Designing an antibody against an HMA domain

The target is an HMA domain-containing protein from Actinomycetes, with its residues written without a prefix: MASTTITVSGMTCGHCVSSVKEEIGELPGVTTVDVDLTSGRVQVESAEPLTDIQLKDAVSEAGYTIVA

The starting binder is an antibody Fv, with its heavy (H:) and light (L:) chains each numbered sequentially: VH: EVQLVESGGGLVQPGGSLRLSCAASGFTSRYYFDNWVRQAPGKGLEWVSYITNKDDFTYYADSVKGRFTISRDNAKNSLYLQMNSLRAEDTAVYYCARLEETTGPPYILEGLKYWGQGTLVTVSS VL: DIVMTQSPLSLPVTPGEPASISCRSSQSLVNRRGRNFLDWYLQKPGQSPQLLIYLASTRASGVPDRFSGSGSGTDFTLKISRVEAEDVGVYYCMQDSHEITFGQGTRLEIK

Modelled complex:
Amino acid sequence: MASTTITVSGMTCGHCVSSVKEEIGELPGVTTVDVDLTSGRVQVESAEPLTDIQLKDAVSEAGYTIVA
Amino acid sequence: EVQLVESGGGLVQPGGSLRLSCAASGFTSRYYFDNWVRQAPGKGLEWVSYITNKDDFTYYADSVKGRFTISRDNAKNSLYLQMNSLRAEDTAVYYCARLEETTGPPYILEGLKYWGQGTLVTVSS
Amino acid sequence: DIVMTQSPLSLPVTPGEPASISCRSSQSLVNRRGRNFLDWYLQKPGQSPQLLIYLASTRASGVPDRFSGSGSGTDFTLKISRVEAEDVGVYYCMQDSHEITFGQGTRLEIK
């Protein structure tokens, strides 16, 4: 099991959270996606480590940007 | 099963203040948005504000920004709306309502599934 | 704000007849996955609103299958296949893709 933390900019509404969670949740082996809307922090639990490219693509598909 | 009960409504003069409460019963580990939605007599529904349970993110309708403050007390499982500088147009039944997200992928907001019975606020001279 | 426009605003119906309510949004409510962030609510006389449909077409738990939702993007429809007396009330569409906004309501009455 792996735990990955990223920071996403631009999430200012309810559907923003669910869209980001949906795209990251579609990545292989993802079991949990937690979002702190105030800070933009996103915590991902997965069976295997996720690559930076996988996360970047998922967040971009949701319409947002990783900043850290 | 979540149940919501509002209280704190009443008659207040323009410029006055009032604090509404919404007591929630039941427990959930889900992410949710607790909302205040109001309905002026004979009129439609108007969203007022929400707060998230995870990180207390708040958002307000333009009509109440700067005058109303939404807050939560997690220990009391309660939602509040502090209303200041009240105006006649704030007269309404105020509902609390909960918008929950599903557990785990896919994460879906399931609409305002839980509503309280409403509490009447009357702003009149 | 996203403006939600319902039609008709008043809908007299004979029991047993179908009913159809339209909701139009000033901006698209569909995300990149094809989900439409549009709900339907019913407020019966003297009661709090109750959720009927979310994500444009998904019935909430306990809602009879005579209620159905359809549409995508900016144009949405709630249909009641056979209106019953207990369906009387005001129907609201709502979007939660941005700041929550409601339509102005459609009053369904038995004539």
């Amino acid at each position: 099991m792996a735990s990955t933390t990223i920071t996403v900019s631009g999430m200012t509404c309810g559907h923003c959270v669910s869209s980001v969670k949906e795209e990251i949740g579609e990545l292989p082996g993802v079991t949990t996606v937690d979002v702190d809307l105030t800070s933009g922090r996103v915590q991902v639990e997965s069976a295997e480590p996720l690559t930076d490219i996988q996360l970047k693509d998922a967040v971009s598909e949701a319409g947002y940007t990783i900043v850290a | 099963e979540v149940q919501l009960v509002e209280s704190g409504g009443g008659l207040v003069q323009p410029g006055g203040s009032l604090r509404l409460s919404c007591a929630a019963s039941g427990f959930t580990s889900r992410y949710y948005f607790d909302n205040w939605v109001r309905q002026a007599p004979g009129k439609g529904l108007e969203w007022v504000s929400y707060i998230t349970n995870k990180d207390d993110f708040t958002y307000y309708a333009d009509s109440v920004k700067g005058r109303f403050t939404i807050s939560r007390d997690n220990a009391k499982n309660s939602l509040y709306l502090q209303m200041n500088s009240l105006r006649a147009e704030d007269t309404a039944v105020y509902y609390c309502a909960r918008l929950e997200e599903t557990t785990g992928p896919p994460y879906i907001l399931e609409g305002l599934k839980y509503w309280g019975q409403g509490t009447l606020v009357t702003v009149s001279s | 704000d996203i403006v939600m426009t319902q039609s008709p605003l008043s809908l007299p119906v004979t029991p047993g007849e179908p009913a159809s309510i339209s909701c139009r949004s000033s901006q698209s409510l569909v995300n990149r996955r094809g989900r439409n962030f549009l709900d339907w609510y019913l407020q019966k006389p003297g009661q709090s609103p109750q959720l009927l449909i979310y994500l444009a077409s998904t019935r909430a738990s306990g809602v009879p299958d005579r209620f159905s939702g359809s549409g995508s993007g900016t144009d949405f429809t709630l249909k009641i296949s056979r209106v019953e007396a207990e369906d009387v009330g005001v129907y609201y569409c709502m979007q939660d893709s941005h700041e929550i906004t409601f339509g102005q309501g459609t009053r369904l009455e038995i004539k």

Every structure and binding effect described here is a computational prediction, not a measurement.

Step 1 replaces H:Y107, which lies against K21 from CDR-H3, and L:N31, which grazes S19 from CDR-L1. The binder bearing H:Y107A and L:N31G is predicted to underperform the starting design, which remains the reference. No reliable pose emerges. Alanine probably cannot cover the lysine's hydrocarbon stem as a ring does, though glycine may also loosen its loop.

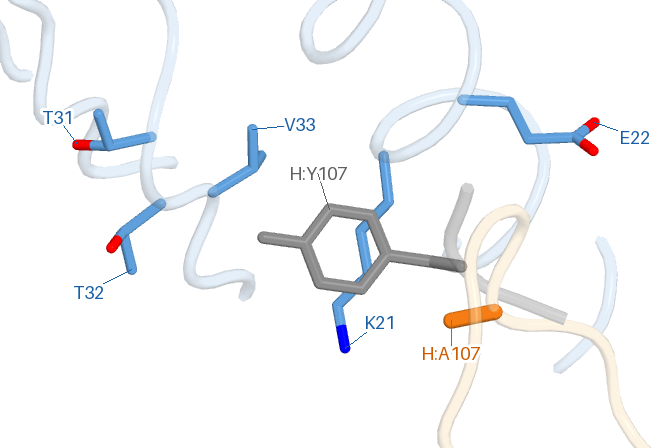
H:Y107A near target K21, T32 and V33, with the old side chain gray, the new one orange and the target blue. Dashes in these pictures mark polar contacts in a single prediction; the text counts only contacts that most of the models share.

Step 2 combines H:D55E in CDR-H2 with L:S97T in CDR-L3. The aspartate hydrogen-bonds to L37 and T38 but sits near the like-charged D36, while the serine brushes C13 and H15. Predicted binding goes up, and this design becomes the reference. The glutamate holds no lasting contact and the threonine only brushes H15, while H:F33 and H:Y50 now meet H15 and H:F57 reaches C13. Eased repulsion or better aromatic packing could explain the gain.

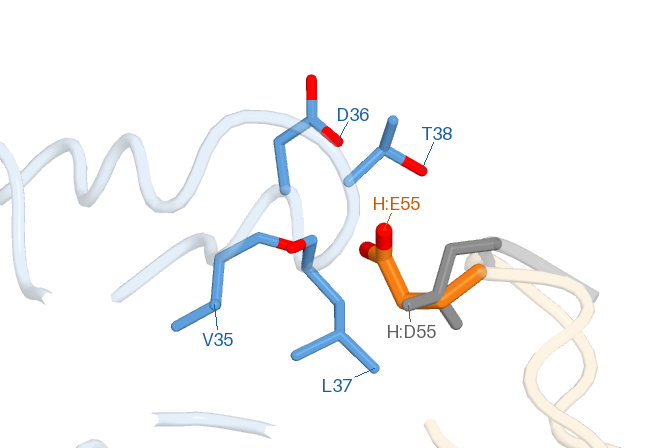
H:D55E near target D36, L37 and T38, with the old binder laid onto the new pose.

Step 3 makes the replacements H:Y31L and H:Y107V. H:Y31, in CDR-H1, rests on V17 and hydrogen-bonds to the G14 backbone. H:Y107 now covers K21, G25 and V33, bonding to the V33 backbone. With these replacements, predicted affinity falls sharply, and the reference stays. The complex cannot be placed reliably. Branched aliphatic side chains offer neither a flat face nor a hydroxyl, which may matter at either site.

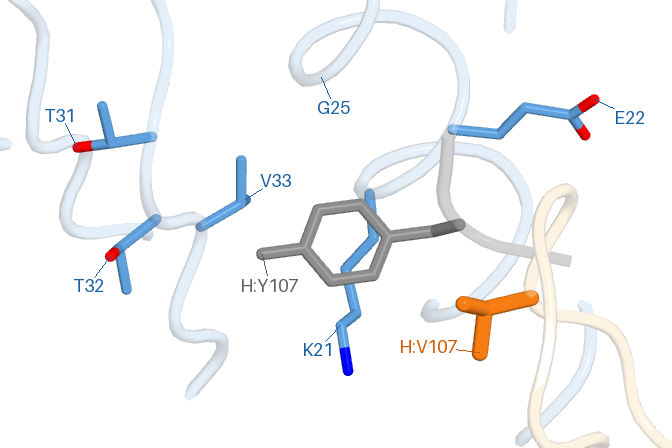
H:Y107V near target K21, G25 and V33.

Step 4 alters H:F33, which lies over G14 and H15, and H:L109, which contacts S18. The binder bearing H:F33Y and H:L109T is predicted to do worse than the reference and is set aside. Its pose is uncertain. The added hydroxyl may crowd a close fit, or the smaller, more polar threonine may leave a gap.

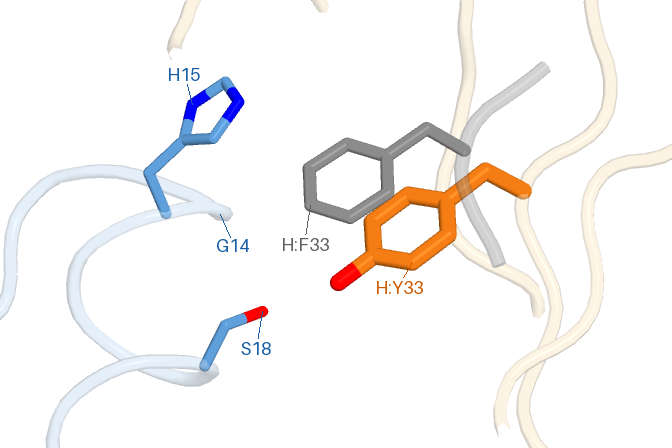
H:F33Y near target G14, H15 and S18.

Step 5 pairs H:Y31F with L:D96G. The tyrosine touches G14 and V17, and the CDR-L3 aspartate holds H15 through both side chain and backbone. Modelled binding is about flat, so the reference is unchanged. Phenylalanine still lies against G14 and V17, and glycine keeps the backbone bond to H15. Unless opposing effects cancel, the tyrosine hydroxyl and the aspartate side chain both seem dispensable.

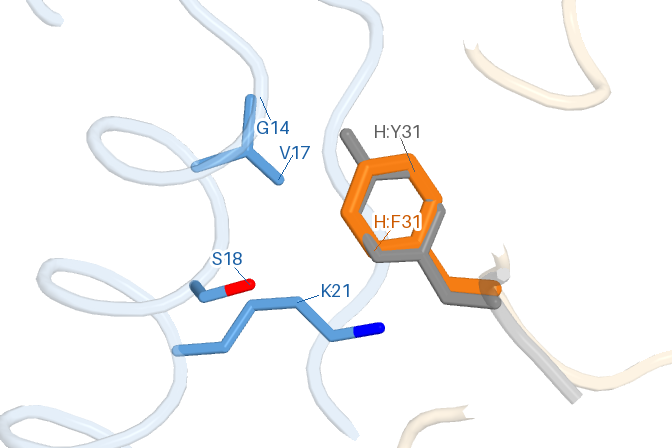
H:Y31F near target G14 and V17.

Step 6 tries H:F57L and L:R35N. The CDR-H2 phenylalanine spans T12, C13 and L37, and the CDR-L1 arginine forms salt bridges with E22 and E26. The binder's computed affinity drops steeply, and the pair is discarded. No dependable pose is found. Short, neutral asparagine cannot replace those salt bridges, and leucine offers less surface than the ring, so both may contribute.

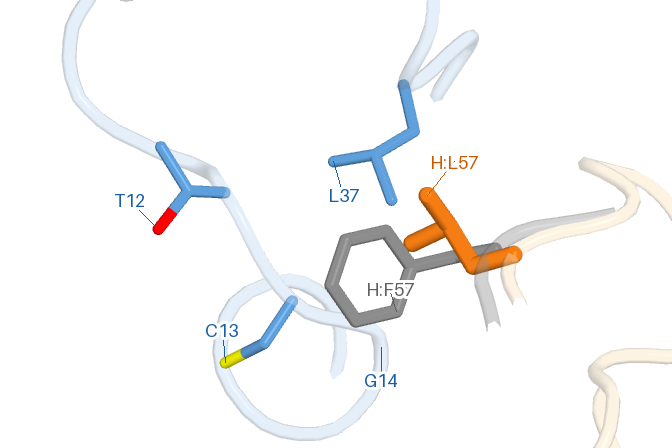
H:F57L near target T12, C13 and L37.

Step 7 changes H:P106, in faint contact with E26, and L:D96, which holds H15. The variant bearing H:P106T and L:D96I is expected to underperform the reference and is dropped. Its placement is unresolved. Since glycine was tolerated at L:96, the lost carboxylate is an unlikely explanation. Isoleucine's bulk, or a more flexible CDR-H3 without its proline, is more plausible.

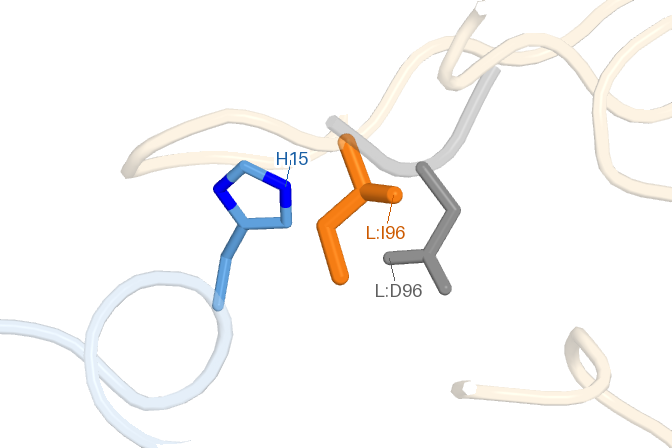
L:D96I beside target H15.

Step 8 introduces H:K54P and H:Y107H. The lysine forms a salt bridge from CDR-H2 to D34, and the tyrosine covers K21, G25 and V33. Predicted binding is far down, and the reference holds. The model settles on no clear pose. Proline removes the charge and constrains the backbone, while histidine is smaller and more polar than tyrosine, and either could be costly.

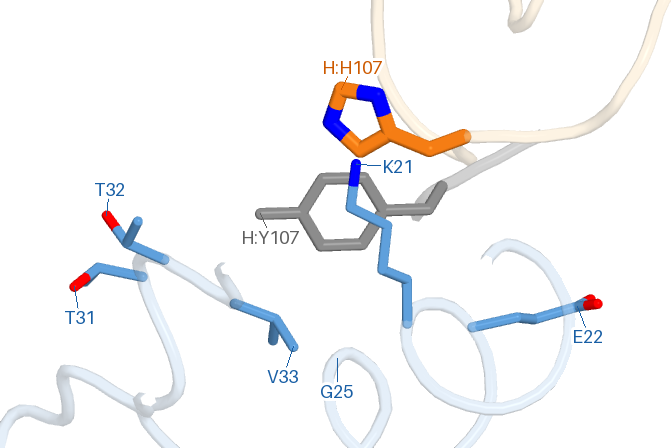
H:Y107H near target K21, G25 and V33.

Step 9 replaces H:F57, on T12, C13 and L37, together with L:R32, which lies against E61 and bonds to its backbone. With H:F57S and L:R32N, predicted affinity falls a long way, and neither is kept. There is no trustworthy pose to inspect. Serine would leave the largely nonpolar patch uncovered, a likely cost, although the asparagine's share is unknown.

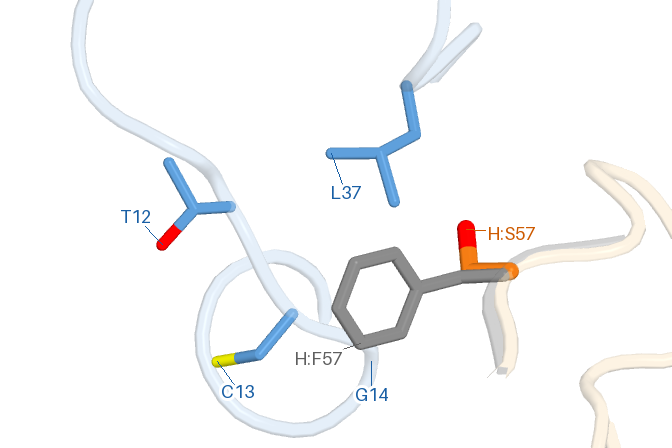
H:F57S near target T12, C13 and L37, with the variant laid onto the earlier design's pose.

Step 10 involves H:P105, which sits against G25 and T31, and L:H98, which touches C13 and makes a backbone bond to H15. The binder bearing H:P105S and L:H98N is predicted to trail the reference and is not retained. Serine only skims G25 and E26. Asparagine keeps the backbone bond but loses C13, and a hydrogen bond from L:D96 to H15 also goes. Reduced packing at either site may be responsible.

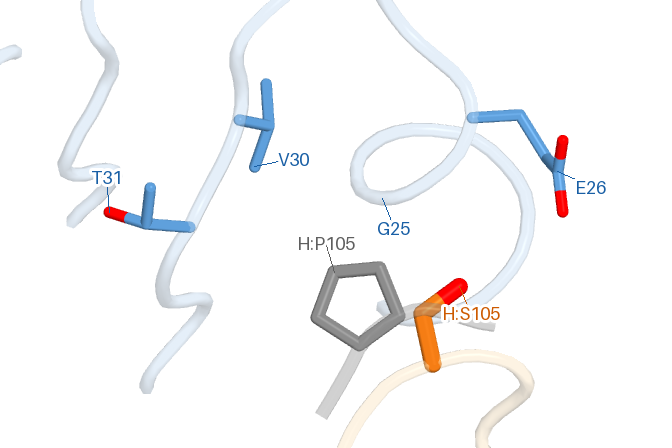
H:P105S near target G25, E26 and T31.

Step 11 joins H:L99M with L:R33Q. The leucine hardly reaches H15, whereas the arginine lies along E22, E23 and E26 and forms a salt bridge with E23. Computed binding goes down, leaving the reference in place. The docking is uncertain. Losing a positive charge beside these glutamates is the readiest explanation, but methionine could also disturb the base of CDR-H3.

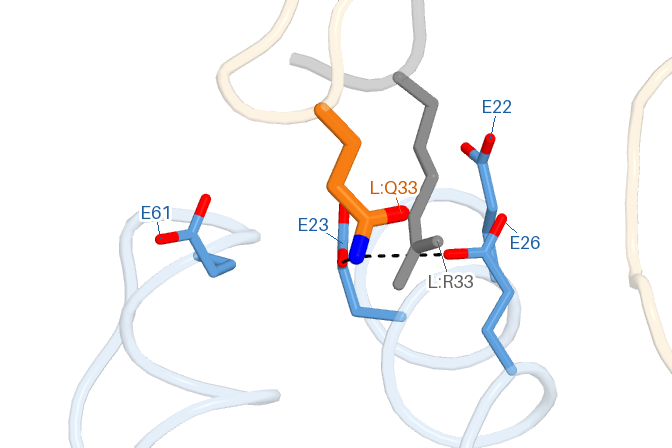
L:R33Q near target E22, E23 and E26.

Step 12 exchanges H:F33, over G14 and H15, and H:F57, over T12, C13 and L37. With H:F33D and H:F57V, modelled affinity falls heavily, and the variant is dropped. No convincing pose remains. Much of the cover for this part of the target is presumably gone, and aspartate would be costly to bury.

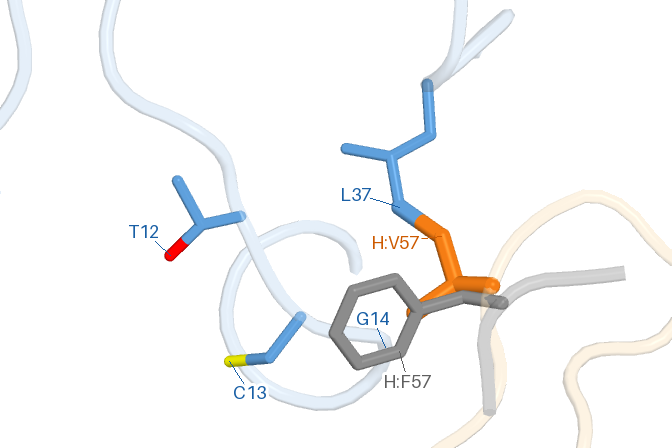
H:F57V near target T12, C13 and L37.

Step 13 applies H:E55D and L:N31R. The glutamate has no stable partner, and the asparagine hydrogen-bonds to E22. The binder bearing this pair is predicted to outperform the reference and takes its place. The restored aspartate touches L37 and is again near D36, which weakens the repulsion argument of step 2. The arginine merely grazes S19, while neighbouring L:R32 gains contact with E23. Extra positive charge near the acidic helix may help, but the contacts do not clearly explain the gain.

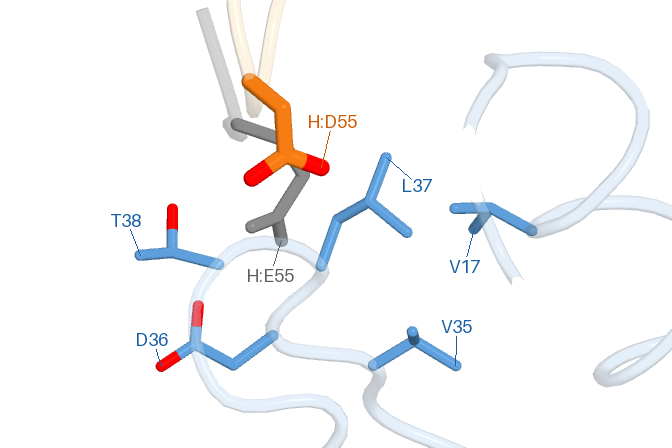
H:E55D near target D36, L37 and T38.

Step 14 combines H:F57L, at the T12, C13 and L37 patch, with H:Y107F, where the tyrosine covers K21, G25 and V33 and bonds to the V33 backbone. Predicted binding is down, and the reference stands. Both new residues keep the packing partners, but phenylalanine has no hydroxyl and the V33 bond disappears. The H:K54 salt bridge to D34 and the H:Y31 bond to G14 go too. The hydroxyl may therefore matter, though leucine could equally have shifted the fit.

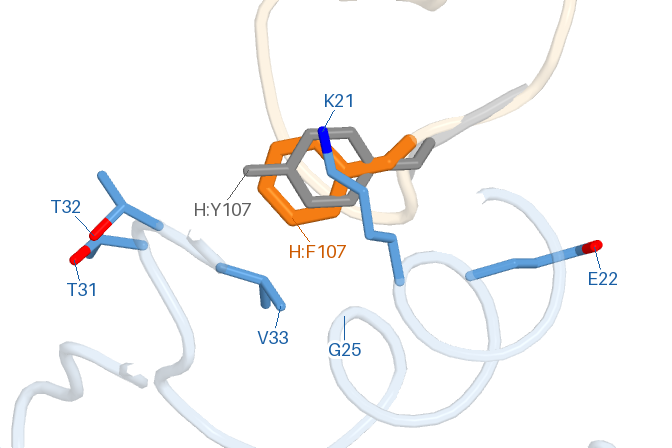
H:Y107F near target K21, G25, T32 and V33.

Step 15 tests H:D55N and L:R32K. The aspartate touches L37 near D36, and the arginine now hydrogen-bonds to S19 and lies against E23. The affinity expected of this binder falls, so it is set aside. Asparagine keeps the L37 contact, while lysine leaves S19 and E23 for E61. Removing the like charge is evidently not enough here, and the lost helix contacts may account for the decline.

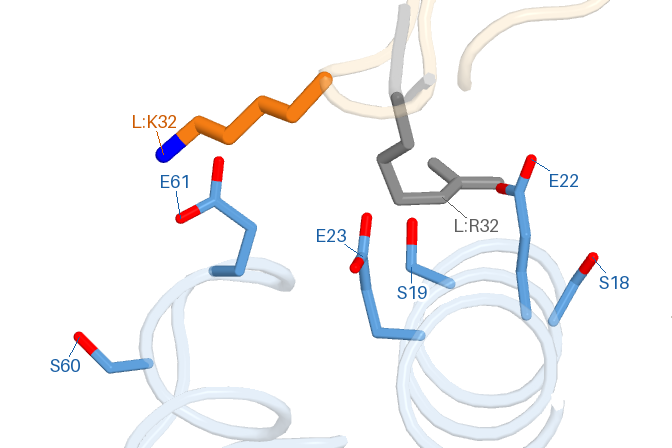
L:R32K near target S19, E23 and E61.

Step 16 returns to H:F57, on T12, C13 and L37, and H:P106, at the edge of E26. The binder bearing H:F57I and H:P106R is predicted to fall far short of the reference and is discarded. Isoleucine keeps C13 and L37 but loses T12, and arginine gains no salt bridge with E26. The links to D34 and G14 lost in step 14 vanish again. A poorer fit at H:57 or an altered CDR-H3 shape could be the cause.

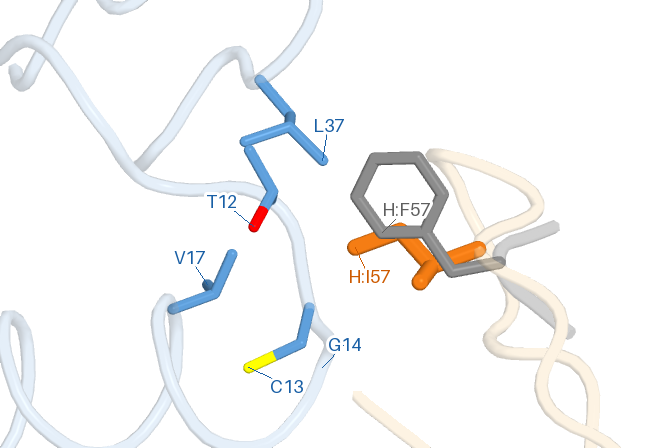
H:F57I near target T12, C13 and L37.

Step 17 makes the replacements L:R32S and L:T97S. The arginine contacts S19 and E23, and the threonine lightly touches H15. Modelled binding goes up, making this the reference. L:S32 hydrogen-bonds to E23, and L:S97 still only brushes H15. L:R31 now bonds to S18 and forms a salt bridge with E22, while H:Y50 takes over the G14 backbone bond from H:Y31. A smaller neighbour may let L:R31 settle against the helix, although neither replacement is tested alone.

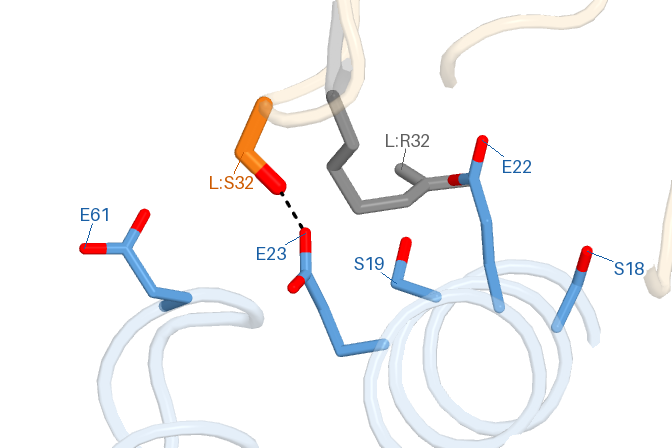
L:R32S near target S18, S19, E22 and E23.

Step 18 pairs H:Y107D with L:R35Y. The tyrosine covers K21, G25 and V33, and the arginine bridges to E22 and E26. With these replacements, predicted affinity falls sharply, and the reference is retained. No pose can be assigned with confidence. Aspartate gives up the ring's packing and tyrosine gives up the arginine's charge, probably weakening the hold on the same helix.

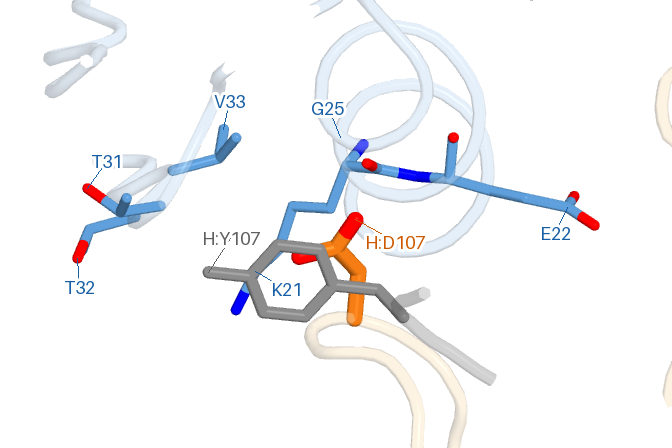
H:Y107D near target K21, G25 and V33, with the variant laid onto the earlier design's pose.

The best design overall comes from step 17: VH: EVQLVESGGGLVQPGGSLRLSCAASGFTSRYYFDNWVRQAPGKGLEWVSYITNKDDFTYYADSVKGRFTISRDNAKNSLYLQMNSLRAEDTAVYYCARLEETTGPPYILEGLKYWGQGTLVTVSS VL: DIVMTQSPLSLPVTPGEPASISCRSSQSLVRSRGRNFLDWYLQKPGQSPQLLIYLASTRASGVPDRFSGSGSGTDFTLKISRVEAEDVGVYYCMQDSHEITFGQGTRLEIK

It is predicted to bind far better than the starting design, with moderate confidence in the modelled interface. Both replacements from step 2 have been reversed, so only L:N31R and L:R32S distinguish it from the start.

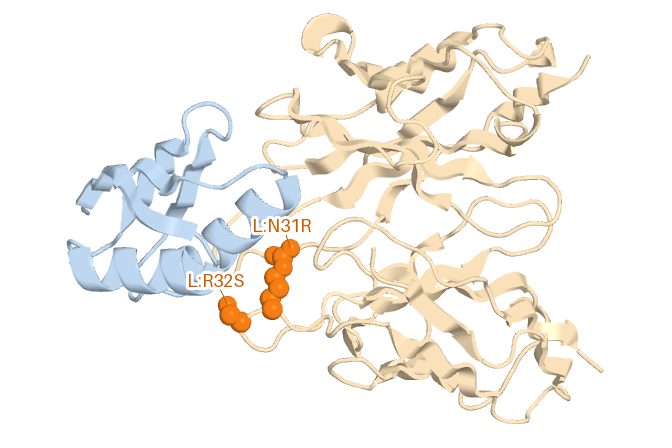
The whole final complex, with the target pale blue, the binder pale orange and the side chains that differ from the start as orange spheres.

Because replacements always came in pairs, the lessons for single positions are inferences. The predictions favor aromatic cover from the heavy chain: phenylalanine at H:57 over T12, C13 and L37, phenylalanine at H:33 beside H:Y50 over G14 and H15, and tyrosine at H:107 across K21, G25 and V33. Either tyrosine or phenylalanine appears to suit H:31 against V17. H:K54 and H:E101 supply opposite charges to D34 and K21.

From the light chain, the predictions favor arginines at L:31, L:33 and L:35 facing E22, E23 and E26, with a small hydrogen-bonding serine at L:32. L:96 and L:98 hold H15 through their backbones. The changes to avoid are shrinking the rings at H:57 and H:107, making H:33 more polar, removing the charge at H:54, L:33 or L:35, putting a bulky branched residue at L:96, and replacing the prolines at H:105 and H:106.